Designing a minibinder against ATP synthase subunit delta

The target is the delta subunit of ATP synthase from Photobacterium, or possibly one domain of it.

Target sequence: MSDENSIARPYAKAAFEFAKEHDSLASWSDMLAFASQVIDELQASEVMASVSDKAVWSQIVVDVCGENIDPYFTNFLKILAENDRLFLITDIKASFEEIVASFQRTKLVSVIVAEPLQLSQAENLTKALEAKYQCSIELDIDVNEELMGGMVLKDGETVLDGSIKHAVDSLSSRLHS

Its site combines nonpolar residues, including Phe34, Val38, Leu42, Val47, Met48 and Val64, with polar Gln37 and acidic Asp30, Glu41 and Asp63. Beside these helical residues lies the loop Gly66–Glu67–Asn68.

The 70-residue starting binder: MSEKEVKEKFKRLRKMYKDAKENKRSPEELSKELQELAKEMREEKNELYAFIFAILFKVVLRIIQKREKR

Here is the predicted structure of the unmutated complex.
Amino acid sequence: MSDENSIARPYAKAAFEFAKEHDSLASWSDMLAFASQVIDELQASEVMASVSDKAVWSQIVVDVCGENIDPYFTNFLKILAENDRLFLITDIKASFEEIVASFQRTKLVSVIVAEPLQLSQAENLTKALEAKYQCSIELDIDVNEELMGGMVLKDGETVLDGSIKHAVDSLSSRLHS
Amino acid sequence: MSEKEVKEKFKRLRKMYKDAKENKRSPEELSKELQELAKEMREEKNELYAFIFAILFKVVLRIIQKREKR
């Protein structure tokens, strides 16, 4: 991996966070793909080496892309040009796609515990859940002192409930029926 | 050509890119329209417009060629 990949990743992450917030991951992927092909052809033409004005290059890329990009992506291209990073668009695209793929494989698990978890306990829980679901796990931990012990796990549609309170309530219900 | 006429041709090229990517037109149909656009732009004297066209043309040609290999 080159230093270009480490430089591209912050831009890719910023693009990802913006696109995620605006529910536009697919359109940003398409715009990055198109812009990457435009930049590849511009580099093959060798004209970019003869022009030093950053604003000229960002405007050329914007003019070629036209209506295939939106104003937010246009601003992104201008920022890249201002920082001499426009040629990294292909690396940024690759990193963006890796981040999107990782996000789509990440499962959010809510955990409710009677007492705060130590770092080692949270790490062990994460590893166990990663093994069970075979994907990355992000924990959202809340403390509820009303639990008698154990923990409650929620992974969206699936609820795992190990609380002693629940077990006691279940027994109580059966005794009254 | 007028600026309006040239920009309409660029819009056709950009749509051809999308159509090729989305498999909405055959490579043969796209190649025919690409050749027609190239003929129409042959007389363009504005060097910037000719350059923009050349870049778009190559991008579209490349995606058509990827489709033909499938």

Nothing here has been measured: all structures and effects on binding are a model's predictions. Each candidate carries binder mutations and is compared with the template, the best design so far.

1. What follows from changing isoleucine 55 to arginine and valine 59 to serine in helix 3? Result: The candidate ranks far lower, with no reliable placement on the target. Ile55 packs against the target's Glu41, Leu42 and Val64, and Val59 against Phe34, Gln37, Val38 and Glu41. Charged and small polar replacements probably suit this largely nonpolar surface poorly.

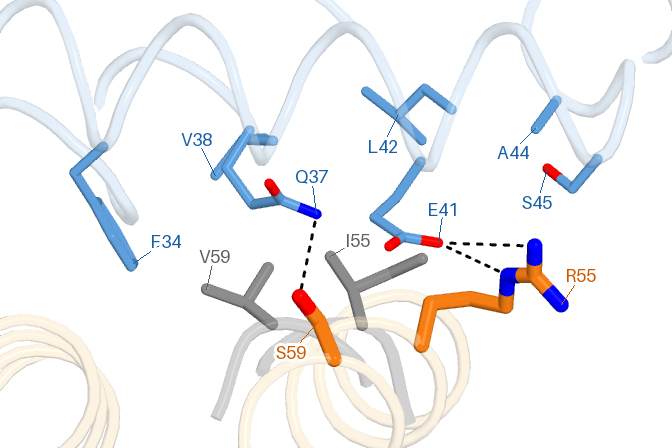
Isoleucine 55 to arginine and valine 59 to serine near target Phe34, Val38, Glu41 and Leu42, with old side chains gray, new ones orange and target residues blue. The close-ups each come from a single predicted structure, whose polar contacts are dashed; only those that persist from model to model count as bonds in the text.

2. How do arginine 14 to glutamate and phenylalanine 51 to methionine fare? Result: They rank much worse, and the binding mode is uncertain. Arg14, in helix 1, hydrogen-bonds to the target backbone at Asp63, Val64 and Cys65 and forms a salt bridge with Glu67. Glutamate cannot donate those bonds and may repel Glu67. Replacing Phe51, which contacts target Leu42 and Val47, could also contribute.

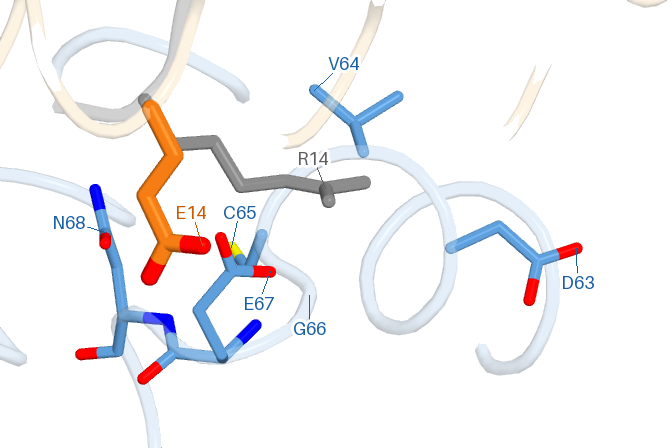
Arginine 14 to glutamate, overlaid on the template's pose, beside target Asp63 through Asn68.

3. What about lysine 58 to glutamine with arginine 62 to serine? Result: A large loss is predicted, without a dependable pose. In the template's helix 3, Lys58 lies against the target's Glu41 and Arg62 forms a salt bridge with it. Neutralizing both presumably leaves that acid without a partner.

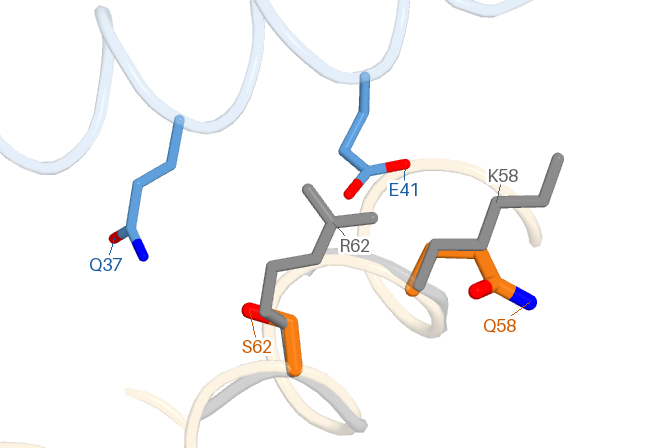
Lysine 58 to glutamine and arginine 62 to serine, with target Gln37 and Glu41.

4. Does arginine 14 to glutamate with lysine 21 to arginine help or hurt? Result: The pair is expected to hurt greatly, and docking is uncertain. Arginine could in principle preserve the salt bridge from binder Lys21 to target Asp30, so charge reversal at position 14 is the likelier cause.

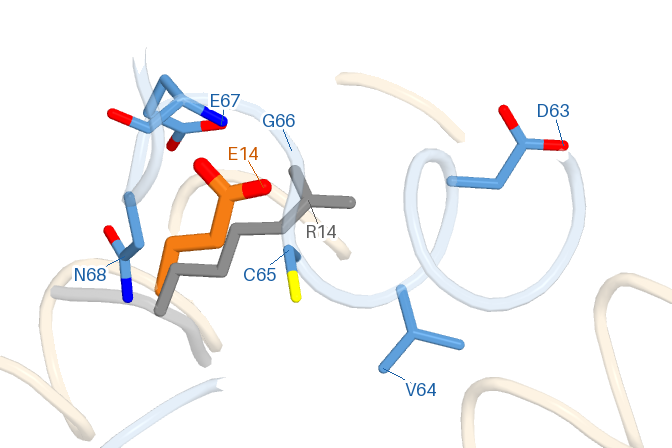
Arginine 14 to glutamate, superimposed on the template's pose, near target Asp63, Val64, Cys65 and Glu67.

5. Where does lysine 18 to arginine with valine 59 to alanine rank? Result: It ranks far lower, with no trustworthy complex. Alanine may be too short to fill Val59's place against target Phe34 and Val38. Arginine keeps the charge of Lys18, which rests on target Asn68, but its different shape could matter too.

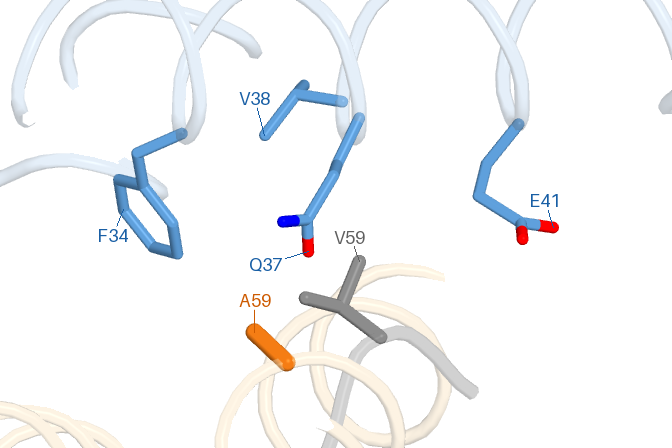
Valine 59 to alanine, facing target Phe34, Gln37, Val38 and Glu41.

6. What is the effect of tyrosine 17 to phenylalanine with arginine 62 to asparagine? Result: They are predicted to diminish binding sharply, leaving the pose unresolved. Tyr17, in helix 1, packs against target Phe34 and Gln37 and hydrogen-bonds to the latter. Phenylalanine lacks its hydroxyl, and asparagine cannot form a salt bridge with target Glu41. Either change might be responsible.

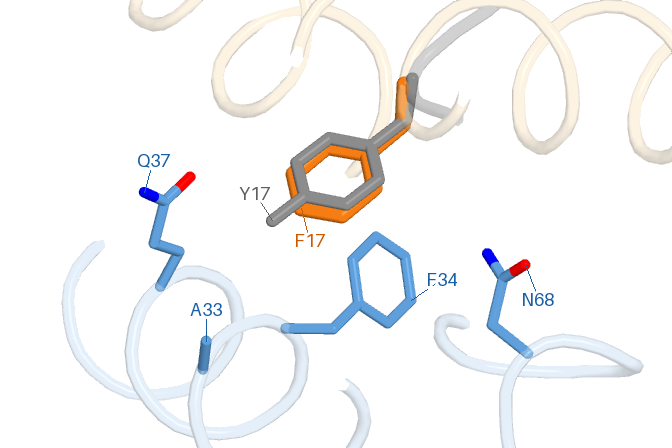
Tyrosine 17 to phenylalanine, near target Phe34 and Gln37.

7. How does lysine 18 to methionine with arginine 62 to lysine compare? Result: The candidate ranks much worse and cannot be placed with confidence. Methionine removes a charge beside target Asn68. Lysine remains positive, but may reach target Glu41 less well than arginine's longer, forked side chain.

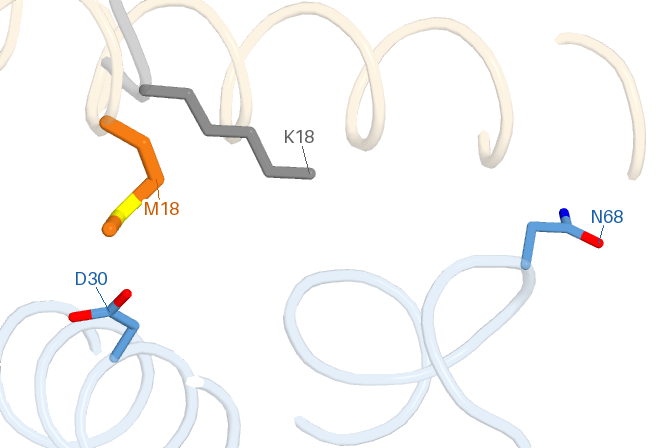
Lysine 18 to methionine, with target Asp30 and Asn68.

8. What comes of tyrosine 17 to phenylalanine with isoleucine 52 to leucine? Result: The predicted loss is large, and no firm pose emerges. The hydroxyl available to target Gln37 is again gone, while leucine reshapes a helix 3 side chain touching target Val64. Two losses with Phe17 suggest that the hydroxyl matters, though neither isolates it.

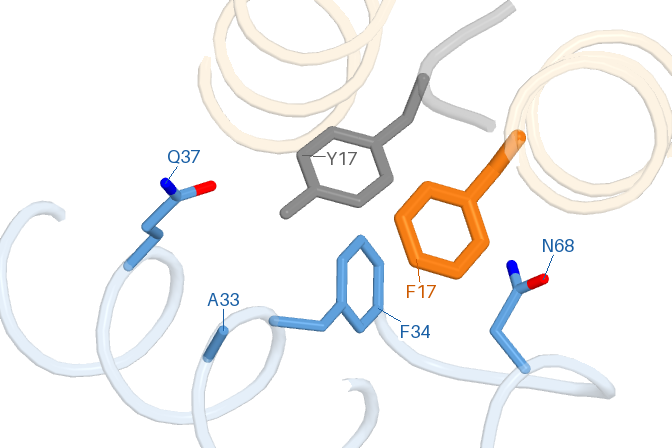
Tyrosine 17 to phenylalanine, with target Ala33, Phe34, Gln37 and Asn68.

9. How do phenylalanine 51 to methionine and leucine 56 to arginine perform? Result: They rank far lower. Met51 keeps target Val47 but trades Leu42 for Val64. Arg56 retains Leu56's contact with Val64 and hydrogen-bonds to its backbone. Meanwhile, binder Arg14 loses its bonds to target Asp63 and Val64, and binder Lys11 leaves Glu67. The new arginine may compete with Arg14.

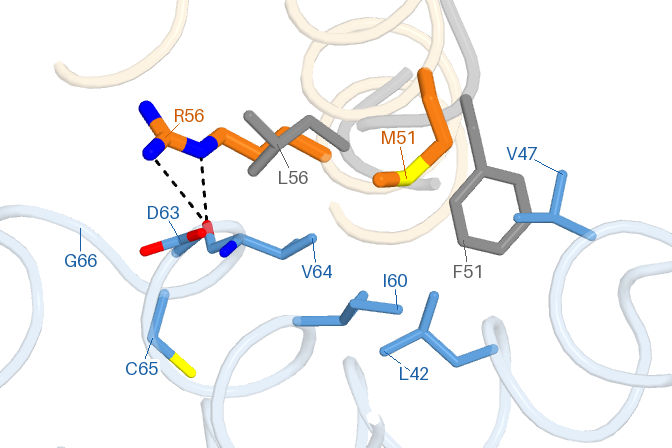
Phenylalanine 51 to methionine and leucine 56 to arginine, near target Leu42, Val47 and Val64.

10. What happens with arginine 14 to glutamate and isoleucine 55 to tyrosine? Result: Binding is predicted to diminish greatly, with no credible pose. An acid again replaces the binder's link to target Glu67 and the neighboring backbone. Tyrosine may also crowd the space Ile55 occupies by target Leu42 and Val64.

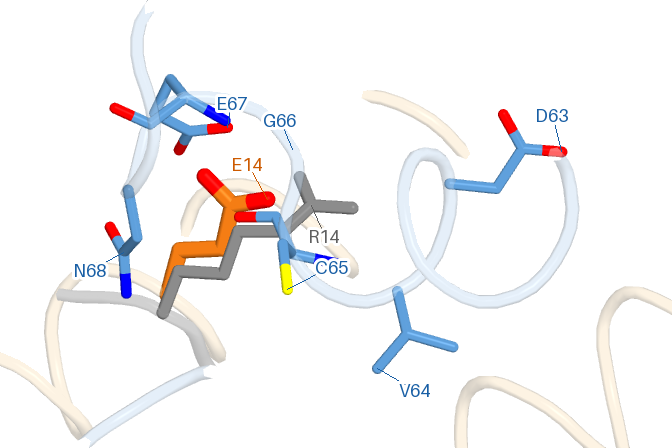
Arginine 14 to glutamate, laid over the template's pose, with target Asp63 through Asn68.

11. How do lysine 45 to glutamate, in a loop, and lysine 66 to arginine, in helix 3, fare? Result: The candidate ranks far higher and becomes the template. Neither lysine has a lasting target contact, nor does Glu45, and Arg66 only grazes target Gln37. These contacts do not explain the gain, and neither mutation can be credited alone.

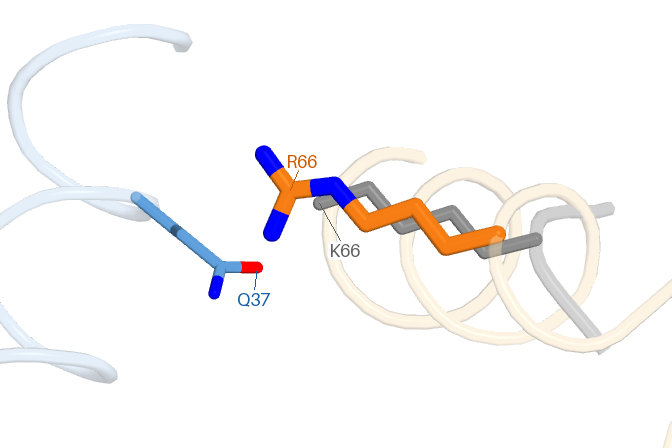
Lysine 66 to arginine, beside target Gln37.

12. What follows from arginine 14 to tyrosine with arginine 66 to histidine? Result: The pair ranks much worse. The binder shifts, and Tyr14 lies against target Met31, Phe34 and Ile69 in place of Arg14's backbone bonds and salt bridge. His66 makes no lasting contact, and binder Ile55 leaves target Leu42 and Val64. New salt bridges from binder Lys7 to target Asp63 and Glu67 apparently cannot compensate.

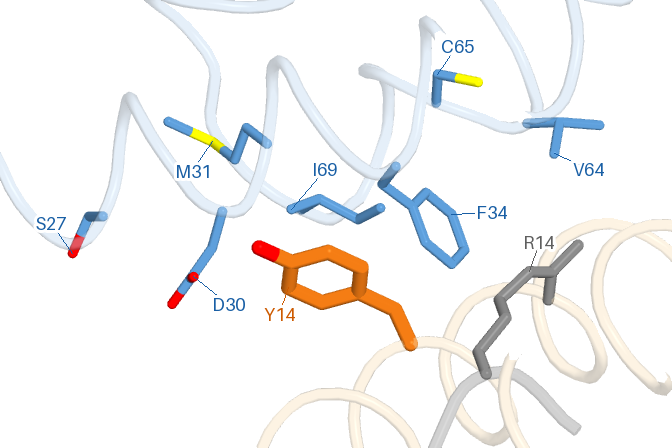
Arginine 14 to tyrosine, among target Met31, Phe34, Val64, Cys65 and Ile69.

13. Where does arginine 14 to leucine with valine 59 to isoleucine rank? Result: It ranks far lower, with its placement in doubt. Leucine offers neither a charge for target Glu67 nor side-chain hydrogen bonds, and isoleucine adds bulk by target Phe34 and Val38. Acidic, aromatic and aliphatic replacements for Arg14 have all accompanied losses, suggesting that its polar network matters.

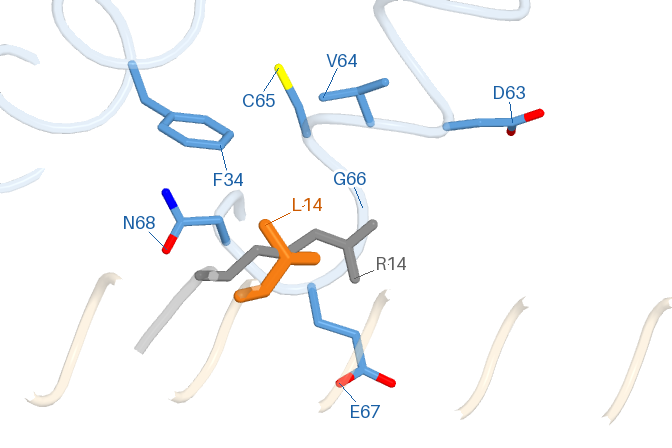
Arginine 14 to leucine, near target Asp63, Val64, Cys65 and Glu67.

14. What is the effect of phenylalanine 51 to leucine with leucine 61 to tyrosine, both in helix 3? Result: They are predicted to boost binding, and this candidate becomes the template. Leu51 keeps Phe51's contacts with target Leu42, Val47 and Met48 but drops Ser45. Binder Ile55 gains target Val38, and binder Glu22 no longer sits near the like-charged target Asp30. Compact leucine may seat the helix better, although position 61, without steady target contact before or after, could contribute indirectly.

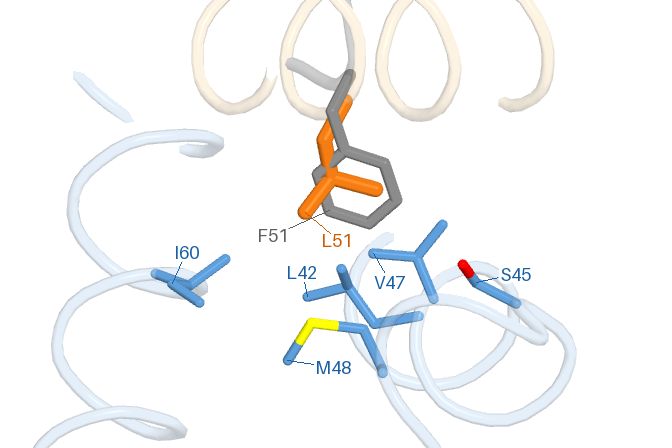
Phenylalanine 51 to leucine, with target Leu42, Ser45, Val47 and Met48.

15. Does tyrosine 17 to tryptophan with isoleucine 55 to valine help or hurt? Result: It is expected to hurt considerably. Trp17 keeps Tyr17's contacts, including the hydrogen bond to target Gln37, and adds Ala33. However, the shorter Val55 loses target Val38 and Val64, binder Arg14 loses its backbone bonds to Asp63, Val64 and Cys65, and binder Glu22 again approaches Asp30.

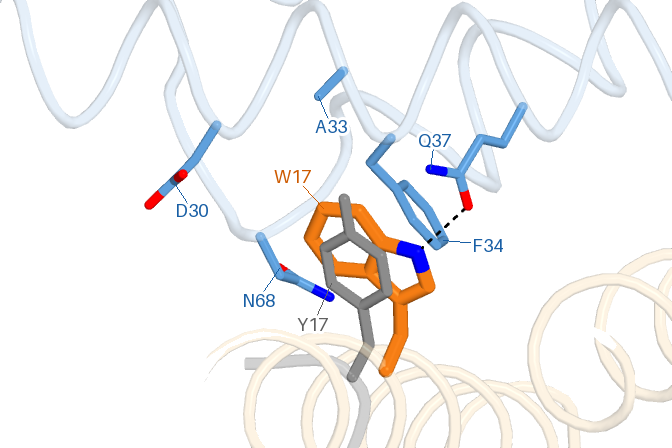
Tyrosine 17 to tryptophan, near target Ala33, Phe34 and Gln37.

16. How does tyrosine 17 to tryptophan with lysine 69 to alanine compare? Result: It ranks far worse. Trp17 touches target Ala33 and Phe34 but loses Gln37, while position 69, ending helix 3, has no steady contact either way. Binder Arg14 again loses its bonds to target Asp63 and Val64 and meets Phe34. Since this happens in both tryptophan candidates, the larger ring probably displaces Arg14.

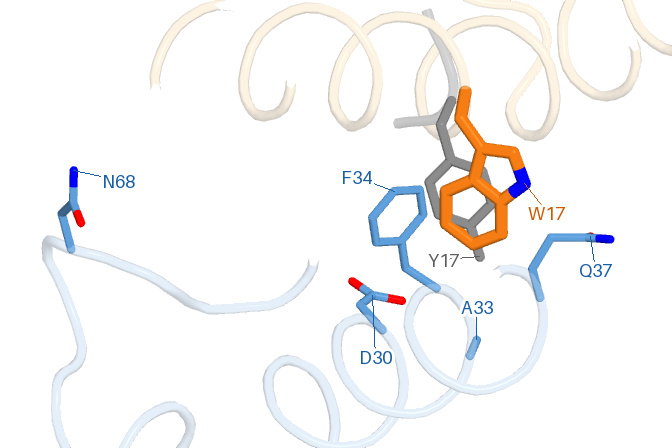
Tyrosine 17 to tryptophan, with target Asp30, Ala33, Phe34, Gln37 and Asn68.

17. What comes of lysine 18 to methionine with glutamate 44 to valine? Result: A large loss is predicted, without a reliable pose. Methionine replaces the lysine against target Asn68, while Glu44 sits in a binder loop with no steady target contact. Both Met18 candidates lose, hinting that lysine suits this polar spot, though valine could also disturb the loop.

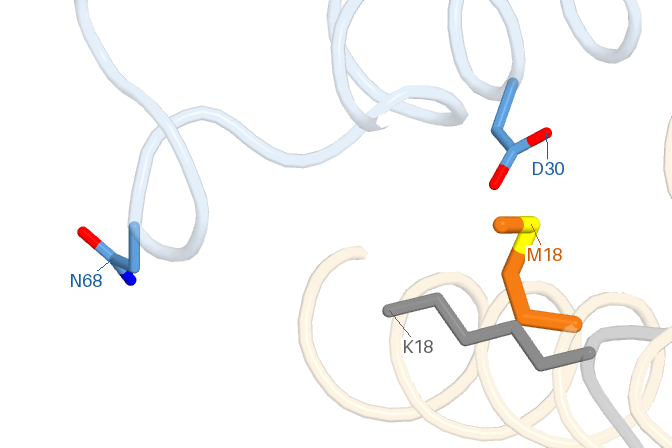
Lysine 18 to methionine, near target Asp30 and Asn68.

The best design is candidate 14, which ranks far higher than the start and has a confidently predicted interface. It carries lysine 45 to glutamate, phenylalanine 51 to leucine, leucine 61 to tyrosine and lysine 66 to arginine.

Final sequence: MSEKEVKEKFKRLRKMYKDAKENKRSPEELSKELQELAKEMREEENELYALIFAILFKVVYRIIQRREKR

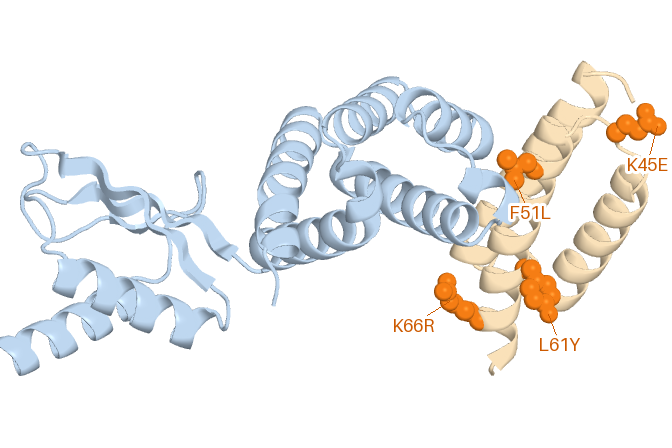
The final complex, with the target pale blue, the binder pale orange and side chains that differ from the start as orange spheres.

On binder helix 1, the predictions favor Arg14, bonding to the target's Asp63–Cys65 backbone and Glu67, and Tyr17, meeting Phe34 and Gln37. Lys11, Lys18 and Lys21 accompany them at target Glu67, Asn68 and Asp30, respectively. On helix 3, they favor medium-sized aliphatic side chains: Leu51 against target Leu42, Val47 and Met48, Ile52 and Leu56 against Val64, Ile55 across Val38, Leu42 and Val64, and Val59 against Phe34 and Val38. Positive Lys58 and Arg62 face the target's Glu41.

Because the mutations come in pairs, individual preferences remain inferences. The predictions argue against replacing Arg14, enlarging Tyr17 or removing its hydroxyl, putting methionine at 18, shrinking, enlarging or making polar the residues at 55 and 59, placing a charge at 56, and stripping positive charge from beside the target's Glu41.